The starting design is a nanobody modelled against an iron-sulfur cluster biosynthesis family protein from an unclassified Lactococcus. Its CDR1, CDR2 and part of its framework cover a short target helix, while CDR3 runs along a neighboring loop. All structures and binding effects here are computed, and none of these binders has been made or measured.

Target sequence: MRRKNMSITFDEKVSKKIMEMKSDIPTEIVLDIDHTLYDGKELIRQDCCGVTRYRIVLTNKNAIPPVFDTKIESNIGDVFFQKWALMYLDPQIKIRQNGTLIEIAGNGELIAPNIELVDFRK

Starting nanobody: QVQLVESGGGLVQAGGSLRLSCAASGRTGNVPLMGWFRQAPGKERDIVAAINNSRGRTYYADSVKGRFTISRDNAKNTVYLQMNSLKPEDTAVYYCNARYREDETGRLMKSWGQGTQVTVSS

This is the structural model for those sequences.
């Protein structure tokens, strides 16, 4: 079920990167927490050093497990997420480039300072 | 680092109740995000319930809504899980989880407890 009050805004630089990666391949966008989304090649790295990790993953809908049970609206399409994990986010978040890093920012708070943008389709 | 100690698990007949406790120690500030996960043999660790004090939010997995209640005593930095109308499928090791910002680095950290066994006999 879509959350009407939740939204993600990808800035122009991150939007461009995602659009370039998606160009000719059907793509779903996932906001992954603690590397829950598994591509069959990646072994468990999600609990490294007791740090919560976020990443943006481009993948096929068929590769999205049922635990990703909600969608968040964004300026470049819906983003799959885990409903329980919404409590870690603000209702409006920005995913933006800061220098060479991509970060997640909330209302007056930096949620994650350095996230990966990963393509599980390639 | 925050240390979490669970208690209150045990053996109970179906239809019975248990109350789990999880005490957080090792920092003087509030630990805003606490919750319970569970893991049955051969399965992945799944969310049960969580509470976000700083945003006044609670979450319950669909399988426990109406039966389980999460609550928190901020003075003791302790979270509770009241489990009523227990079913054999609730049998699992229950883990407490906390997420908080590390004071020195600002990093979003996470801690897990050692787990407490809940067994519901039919």
């Amino acid at each position: 079920m879509r959350r009407k009050n939740m939204s993600i805004t990808f800035d122009e630089k991150v939007s461009k990167k995602i659009m370039e990666m998606k160009s000719d391949i059907p793509t779903e966008i996932v906001l992954d927490i603690d590397h829950t989304l598994y591509d069959g090649k990646e072994l468990i790295r999600q609990d490294c050093c007791g740090v919560t990790r976020y990443r943006i993953v481009l993948t096929n809908k068929n590769a999205i497990p049922p635990v990703f049970d909600t969608k968040i609206e964004s300026n470049i399409g819906d983003v799959f997420f885990q409903k329980w994990a919404l409590m870690y986010l603000d209702p409006q978040i920005k995913i933006r480039q800061n220098g060479t890093l991509i970060e997640i920012a909330g209302n007056g708070e930096l949620i994650a300072p350095n996230i990966e943008l990963v393509d599980f389709r390639k | 680092q925050v240390q979490l100690v669970e208690s209150g698990g045990g053996l109970v007949q179906a239809g019975g109740s248990l109350r789990l406790s999880c005490a957080a120690s090792g920092r003087t500030g509030n630990v805003p995000l606490m919750g319970w996960f569970r893991q049955a043999p051969g399965k992945e660790r799944d969310i049960v319930a969580a509470i976000n004090n700083s945003r006044g939010r609670t979450y319950y997995a669909d399988s426990v809504k109406g039966r389980f209640t999460i609550s928190r005593d901020n003075a003791k930095n302790t979270v509770y899980l009241q489990m009523n109308s227990l079913k054999p499928e609730d049998t699992a090791v229950y883990y407490c989880n906390a997420r908080y910002r590390e004071d020195e680095t600002g990093r979003l950290m996470k801690s897990w407890g050692q787990g407490t066994q809940v067994t519901v006999s039919s």

On the helix, binder Phe37, Ile47 and Tyr59 surround target Trp84, while binder Ala50 and Leu33 rest against target Met87 and Tyr88, respectively. In CDR3, Leu108 and Lys110 pair their backbones with target Thr52 and Gly50. Salt bridges link binder Arg99 and Lys110 to target Asp34, binder Arg55 to target Asp90, and binder Arg55 and Arg101 to target Glu109. Each step makes its replacements in the nanobody, starting from the best design so far, and is judged against that design.

What happens on changing Leu33 to Val, Asn52 to Tyr, Arg57 to Gln and Arg101 to Ala? Computed binding goes down. Arg101 has a salt bridge to target Glu109 and a hydrogen bond to the backbone of target Leu110, neither of which an alanine side chain can make. Asn52's hydrogen bond to the backbone of target Met87 may also be lost, but the variant cannot be placed reliably, so its contacts are unknown.

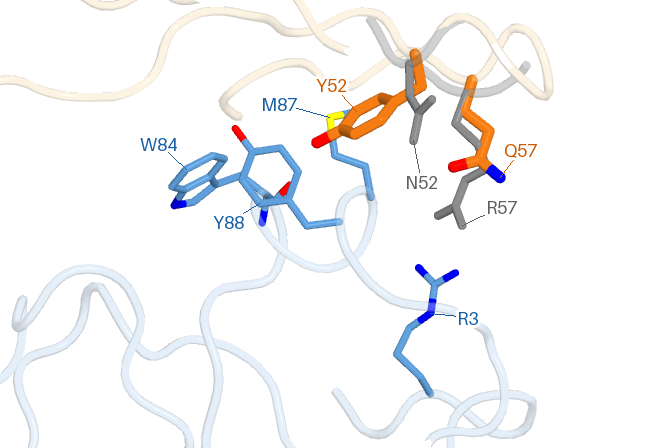
Arg57 to Gln and Asn52 to Tyr are overlaid on the earlier pose, with old side chains gray, new ones orange, and target Arg3, Trp84, Met87 and Tyr88 blue. In every panel, a dashed line is a polar contact in that particular model; a bond that most other predictions lack is treated as absent in the text.

How does the design respond to Ala50 to Asp with Leu108 to Ile? The pair is computed to be unfavorable, and its position on the target is uncertain. Aspartate would bring a charge against nonpolar target Met87, while isoleucine, branched close to the backbone, might disturb the pairing with target Thr52.

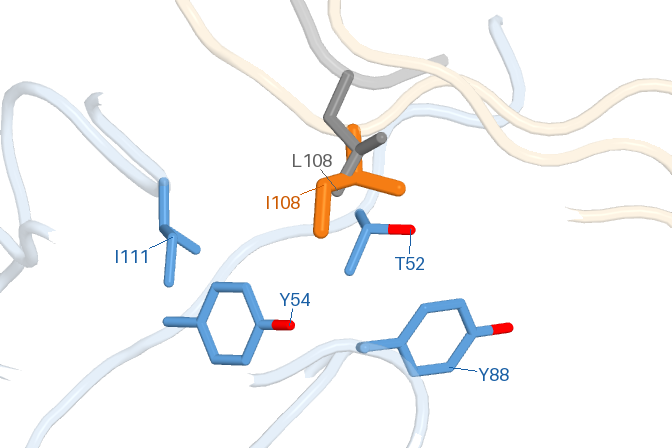
Leu108 to Ile is shown beside target Thr52, Tyr54, Tyr88 and Ile111.

What about Leu33 to Ile with Arg57 to Glu? Computed binding goes up, and both replacements are carried forward. Ile33 keeps leucine's contact with target Tyr88 and also reaches target Met87, whereas position 57 only grazes that methionine before and after. Binder Arg55 trades its salt bridge to target Glu109 for a hydrogen bond to the backbone of target Leu89. Fuller packing on the helix is a plausible reason, though neither replacement can be credited alone.

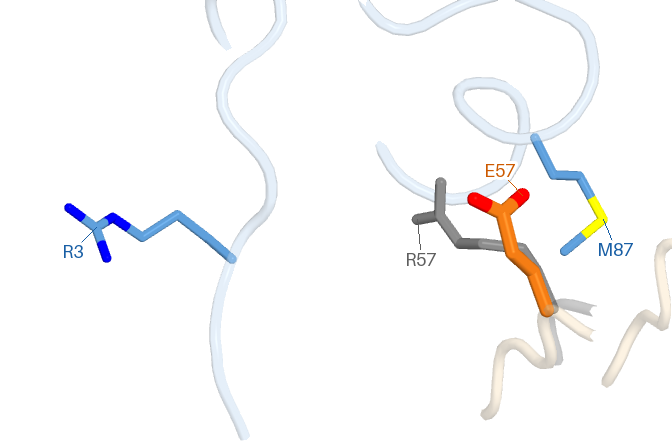
Arg57 to Glu appears with target Arg3 and Met87.

Do Tyr59 to Leu and Leu108 to Asn help or hurt? Together they lower computed binding. Tyr59 lies against target Lys83 and Trp84, a surface that leucine may cover less well, and polar asparagine may forfeit Leu108's packing against target Thr52. There is no dependable structure to check either idea.

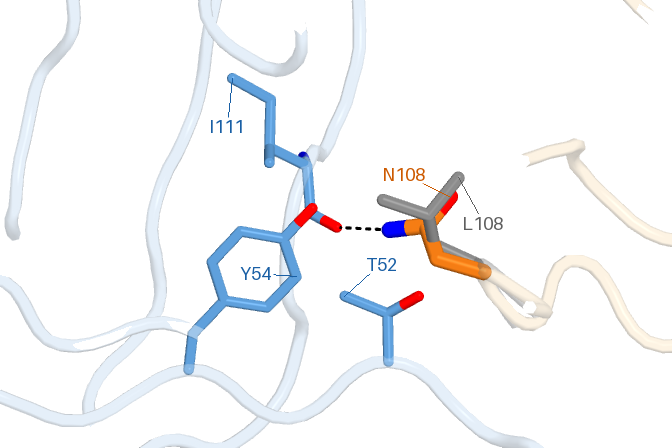
Leu108 to Asn is drawn with target Thr52, Tyr54 and Ile111.

What follows from Ile33 to Asp and Tyr59 to Trp? This step is computed to be unfavorable, with the binding geometry left unresolved. Burying aspartate where isoleucine meets target Met87 and Tyr88 would probably be costly, and tryptophan may not fit tyrosine's space.

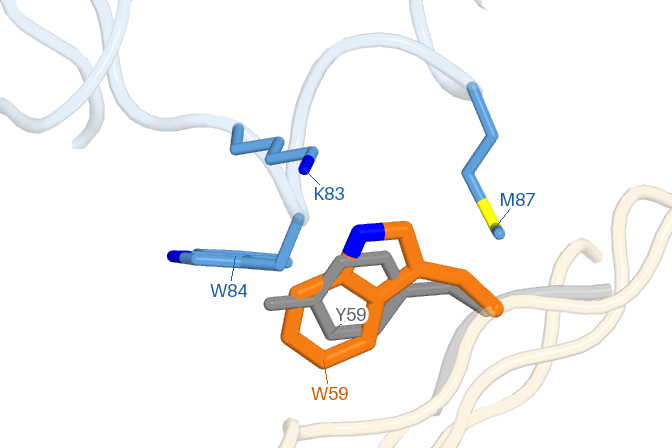
Tyr59 to Trp is overlaid on the earlier pose near target Lys83, Trp84 and Met87.

Suppose the replacements are Arg55 to Tyr and Tyr59 to Arg: which way does binding move? Computed binding falls sharply. Tyrosine lacks the charge for Arg55's salt bridge to target Asp90, and Arg59 would put a positive charge near target Lys83. Both explanations rest on the old contacts, since the new ones are unclear.

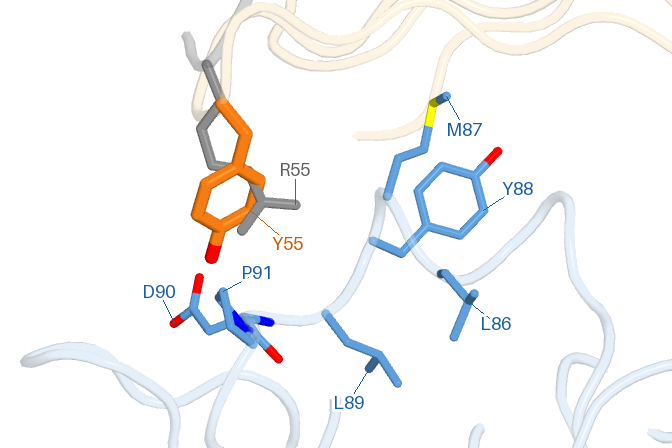
Arg55 to Tyr is overlaid on the earlier pose beside target Leu86 through Pro91.

How do Asn97 to Arg and Arg101 to Trp fare? They are computed to be strongly unfavorable, and no clear arrangement emerges. Asn97 only brushes target Tyr88, but a long, charged arginine could crowd that spot. Tryptophan may also give up Arg101's hydrogen bond to the backbone of target Leu110.

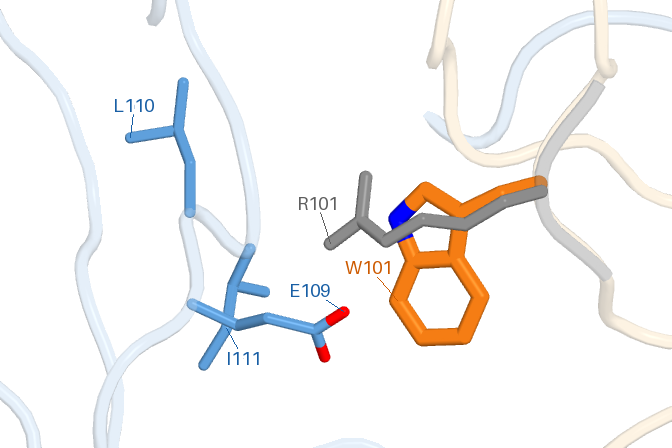
Arg101 to Trp is overlaid on the earlier pose by target Glu109, Leu110 and Ile111.

What is the effect of Tyr59 to Thr with Leu108 to Ala? Computed binding drops. Both side chains shrink, presumably leaving less contact with target Lys83 and Trp84 on one side and target Thr52 on the other, although the modelled complex is too uncertain to show it.

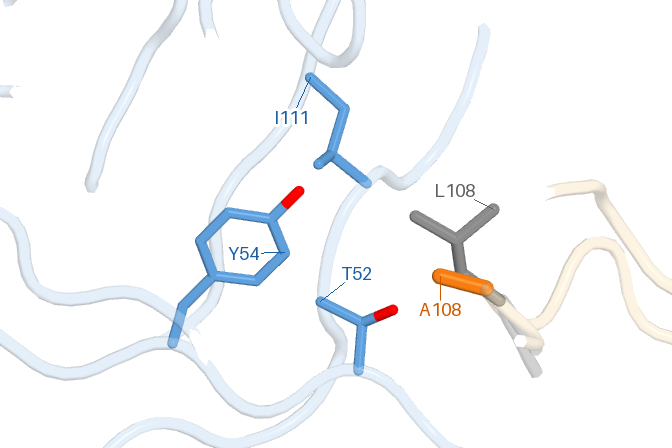
Leu108 to Ala is shown with target Thr52, Tyr54 and Ile111.

And what of Arg99 to Tyr with Leu108 to Tyr? Computed binding rises sharply, and this becomes the best design so far. Position 99 gives up its salt bridge to target Asp34 and its hydrogen bonds to target Thr52 and Tyr88; the new ring lies against those last two residues and hydrogen bonds to target Tyr54. Tyr108 retains the backbone pairing with target Thr52, while its side chain now packs against target Glu109 and Ile111 and hydrogen bonds to that glutamate. Binder Lys110 also gains contact with target Thr52. Tyrosine, offering both a broad ring and a hydroxyl, seems suited to this partly polar surface, though the gain belongs to the pair.

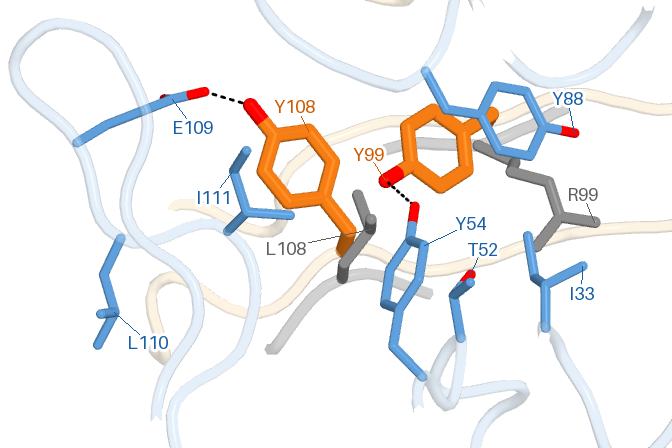
Leu108 to Tyr and Arg99 to Tyr appear among target residues including Thr52, Tyr54, Tyr88, Glu109 and Ile111.

Where do Ile33 to Val, Tyr99 to Asn, Arg107 to Phe and Lys110 to Thr lead? The combination is computed to be unfavorable. Val33 keeps the same partners, and Phe107 settles against target Val51 and Pro113, where arginine made little contact. Asn99 and Thr110 both hydrogen bond to target Thr52, but the bond to target Tyr54 and the salt bridge to target Asp34 disappear, as does binder Arg55's bridge to target Asp90. Those losses apparently outweigh the additions.

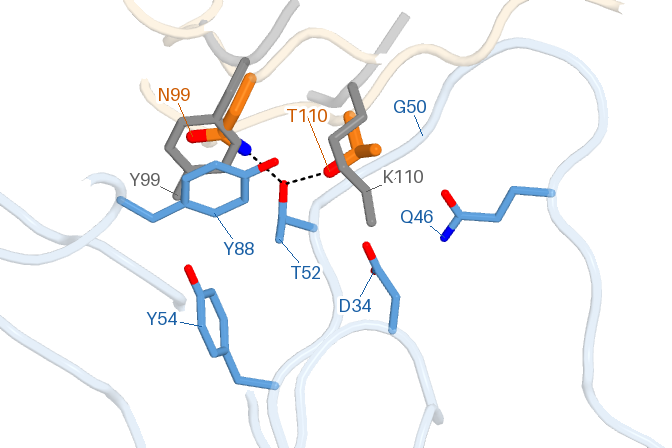
Lys110 to Thr and Tyr99 to Asn are drawn near target Asp34, Gly50, Thr52, Tyr54 and Tyr88.

What comes of Tyr59 to His with Tyr99 to Phe? Computed binding goes down steeply. His59 still meets target Trp84 but no longer target Lys83. Phe99 preserves the ring packing, yet has no hydroxyl to bond with target Tyr54. Either loss could matter, even though both positions remain aromatic.

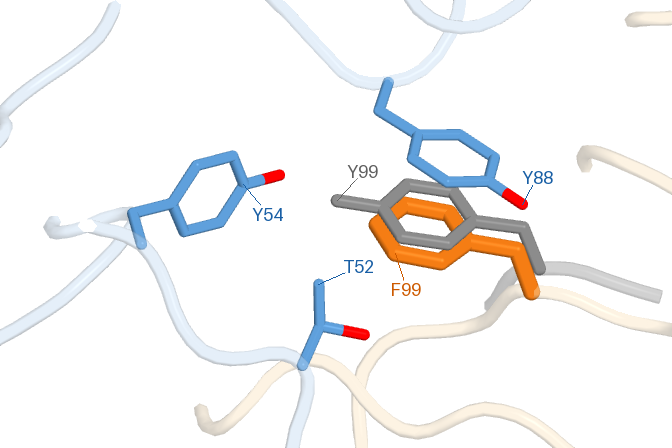
Tyr99 to Phe is shown beside target Thr52, Tyr54 and Tyr88.

How does the interface take Ile33 to Leu and Ala50 to Lys? The result is computed to be very unfavorable, with no trustworthy placement of the nanobody. Leucine may lose isoleucine's reach to target Met87, and lysine brings bulk and charge where a small alanine meets that same residue.

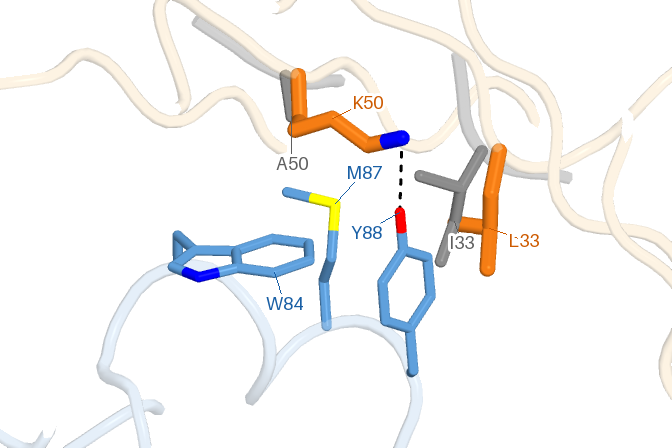
Ile33 to Leu and Ala50 to Lys appear with target Trp84, Met87 and Tyr88.

What do Arg55 to Asn and Lys110 to Ser do? They bring a large fall in computed binding. The new contacts cannot be read with confidence, but short neutral side chains cannot form the old salt bridges to target Asp90 and Asp34, which is a likely cost.

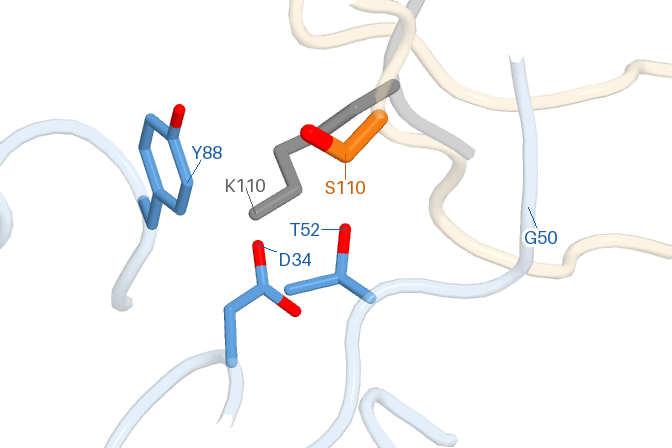
Lys110 to Ser is drawn with target Asp34, Gly50, Thr52 and Tyr88.

Is Tyr99 to His with Lys110 to Gly a gain or a loss? It is computed to be highly unfavorable, and how this variant sits is unclear. Histidine may be too short to reach target Tyr54. Glycine removes the charge facing target Asp34 and could loosen the backbone that pairs with target Gly50.

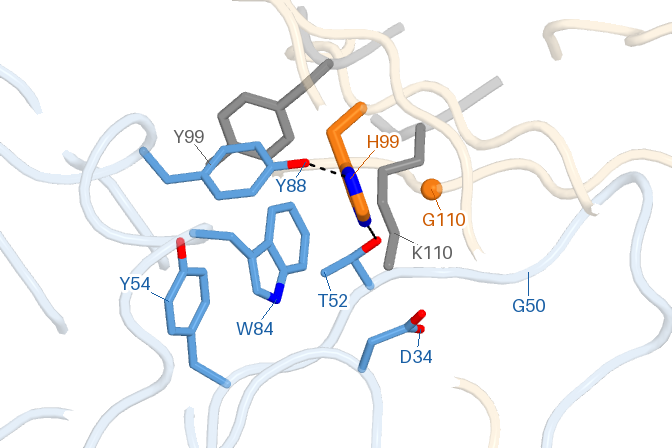
Tyr99 to His and Lys110 to Gly are shown near target Asp34, Gly50, Thr52, Tyr54 and Tyr88.

What if only Ile33 to Val and Tyr99 to Asn are made? Computed binding drops a long way. Val33 still touches target Met87 and Tyr88, while Asn99 bonds to target Thr52 instead of Tyr54 and no longer packs against the threonine, making position 99 the likelier cause. The fall is larger than when Phe107 and Thr110 accompany this pair, suggesting that those two together offer some compensation.

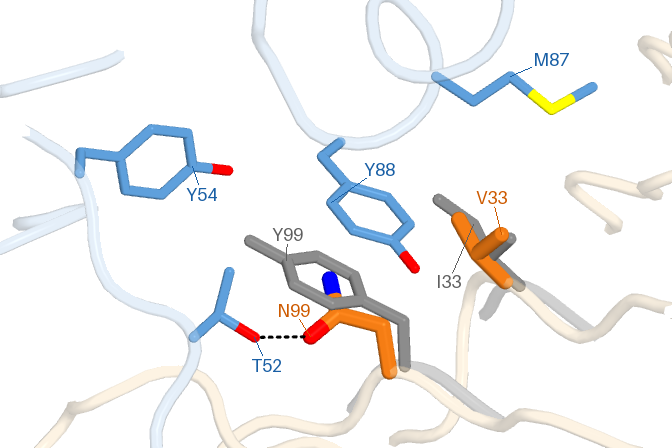
Tyr99 to Asn and Ile33 to Val appear beside target Thr52, Tyr54, Met87 and Tyr88.

How about Arg55 to Lys with Asn97 to Leu? The step is computed to be unfavorable. Lys55 reproduces arginine's bonds to target Leu89 and Asp90, and position 97 moves from skimming target Tyr88 to resting on target Trp84. The cost may lie elsewhere, at target Thr52, which loses a hydrogen bond with binder Tyr108 and its packing with binder Lys110.

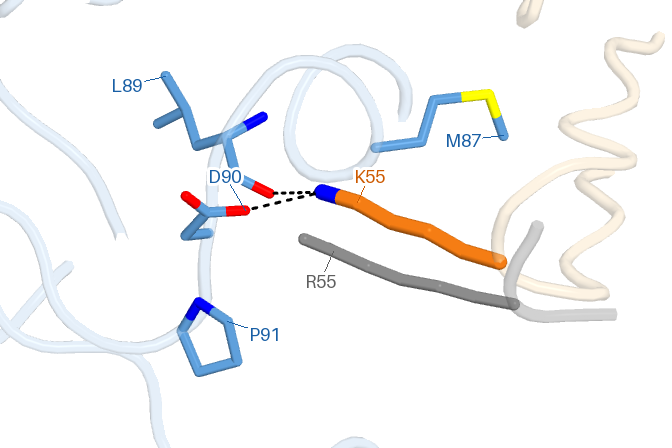
Arg55 to Lys is drawn with target Met87, Leu89, Asp90 and Pro91.

What results from Asn52 to Ser, Glu57 to Val, Thr58 to Gly and Met109 to Phe? Computed binding is much lower. The three CDR2 positions lose their light touch on target Met87, and binder Arg55 loses its salt bridge to target Asp90. Phe109 keeps methionine's contact with target Gly50 and Val51 but not Cys49. Residues that make little contact themselves may be helping to hold CDR2 in place.

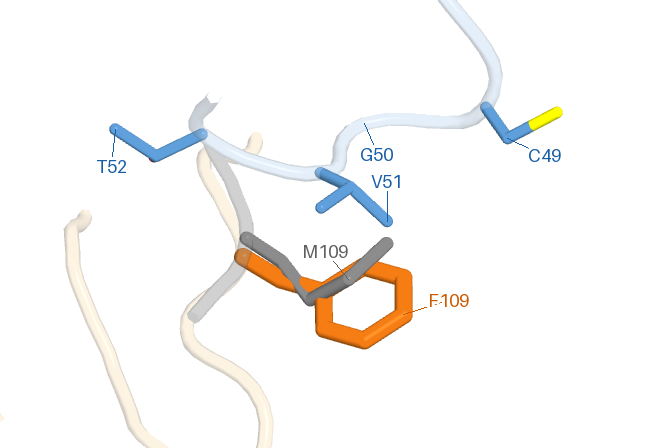
Met109 to Phe is shown along target Cys49, Gly50, Val51 and Thr52.

Which way do Pro32 to Lys, Ile33 to Val, Asn53 to Leu and Glu102 to Ser take the design? They are computed to be favorable, and all four are kept. Where proline has no lasting contact, Lys32 forms salt bridges with target Asp90 and Glu109 and a hydrogen bond to the backbone of target Tyr88. Val33 keeps isoleucine's partners, and positions 53 and 102 stay out of steady contact. Target Met87 gains packing from binder Tyr59 and loses it from binder Ala50, while binder Tyr108 loses a hydrogen bond to target Thr52. A positive charge between acidic residues is the most visible explanation, though it is not tested alone.

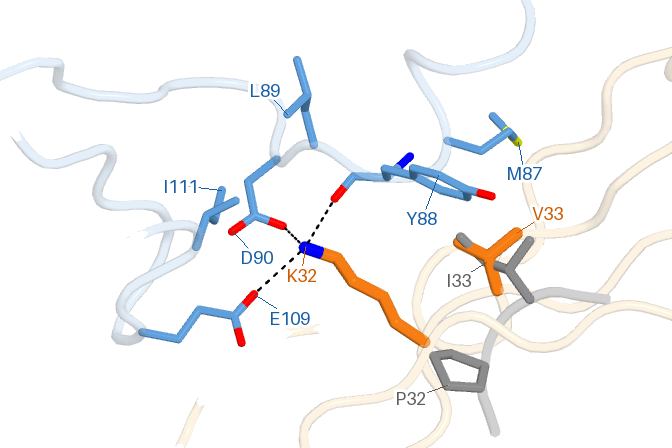
Pro32 to Lys and Ile33 to Val appear near target Met87, Tyr88, Asp90 and Glu109.

This is the best design overall, with computed binding far above that of the start and a confidently predicted interface. Relative to the start it carries Pro32 to Lys, Leu33 to Val, Asn53 to Leu, Arg57 to Glu, Arg99 to Tyr, Glu102 to Ser and Leu108 to Tyr.

Final nanobody: QVQLVESGGGLVQAGGSLRLSCAASGRTGNVKVMGWFRQAPGKERDIVAAINLSRGETYYADSVKGRFTISRDNAKNTVYLQMNSLKPEDTAVYYCNAYYRSDETGRYMKSWGQGTQVTVSS

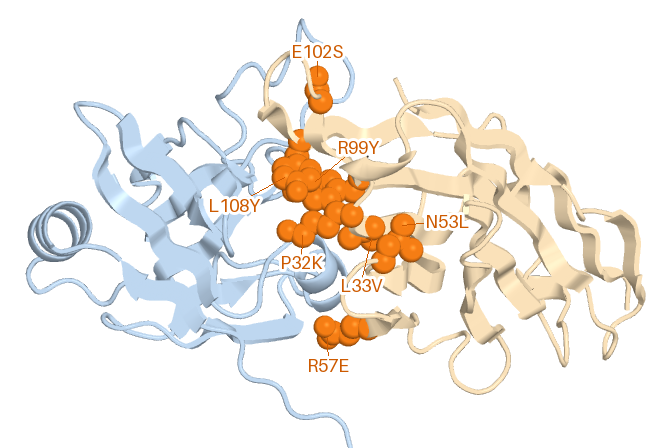
The whole final complex shows the target in pale blue and the binder in pale orange, with side chains that differ from the start as orange spheres.

Against this target, the predictions favor covering the helix at Trp84, Met87 and Tyr88 with binder Phe37, Ile47, Tyr59 and a branched nonpolar residue, valine or isoleucine, at 33. In CDR3 they favor tyrosines at 99 and 108, which combine ring packing with hydrogen bonds to target Tyr54 and Glu109, along with binder Met109 and backbone pairing to target Gly50 and Thr52. Around this core they favor positive side chains facing the target's acids: binder Lys32, Arg55 and Arg101 toward the patch formed by target Asp90 and Glu109, and binder Lys110 toward target Asp34.

The predictions argue against charges at binder positions 33 and 50, neutral residues at 55 and 110, and replacing Tyr59 or Tyr99, even with another aromatic residue. Because every step combines replacements, these preferences are inferred from patterns across the designs.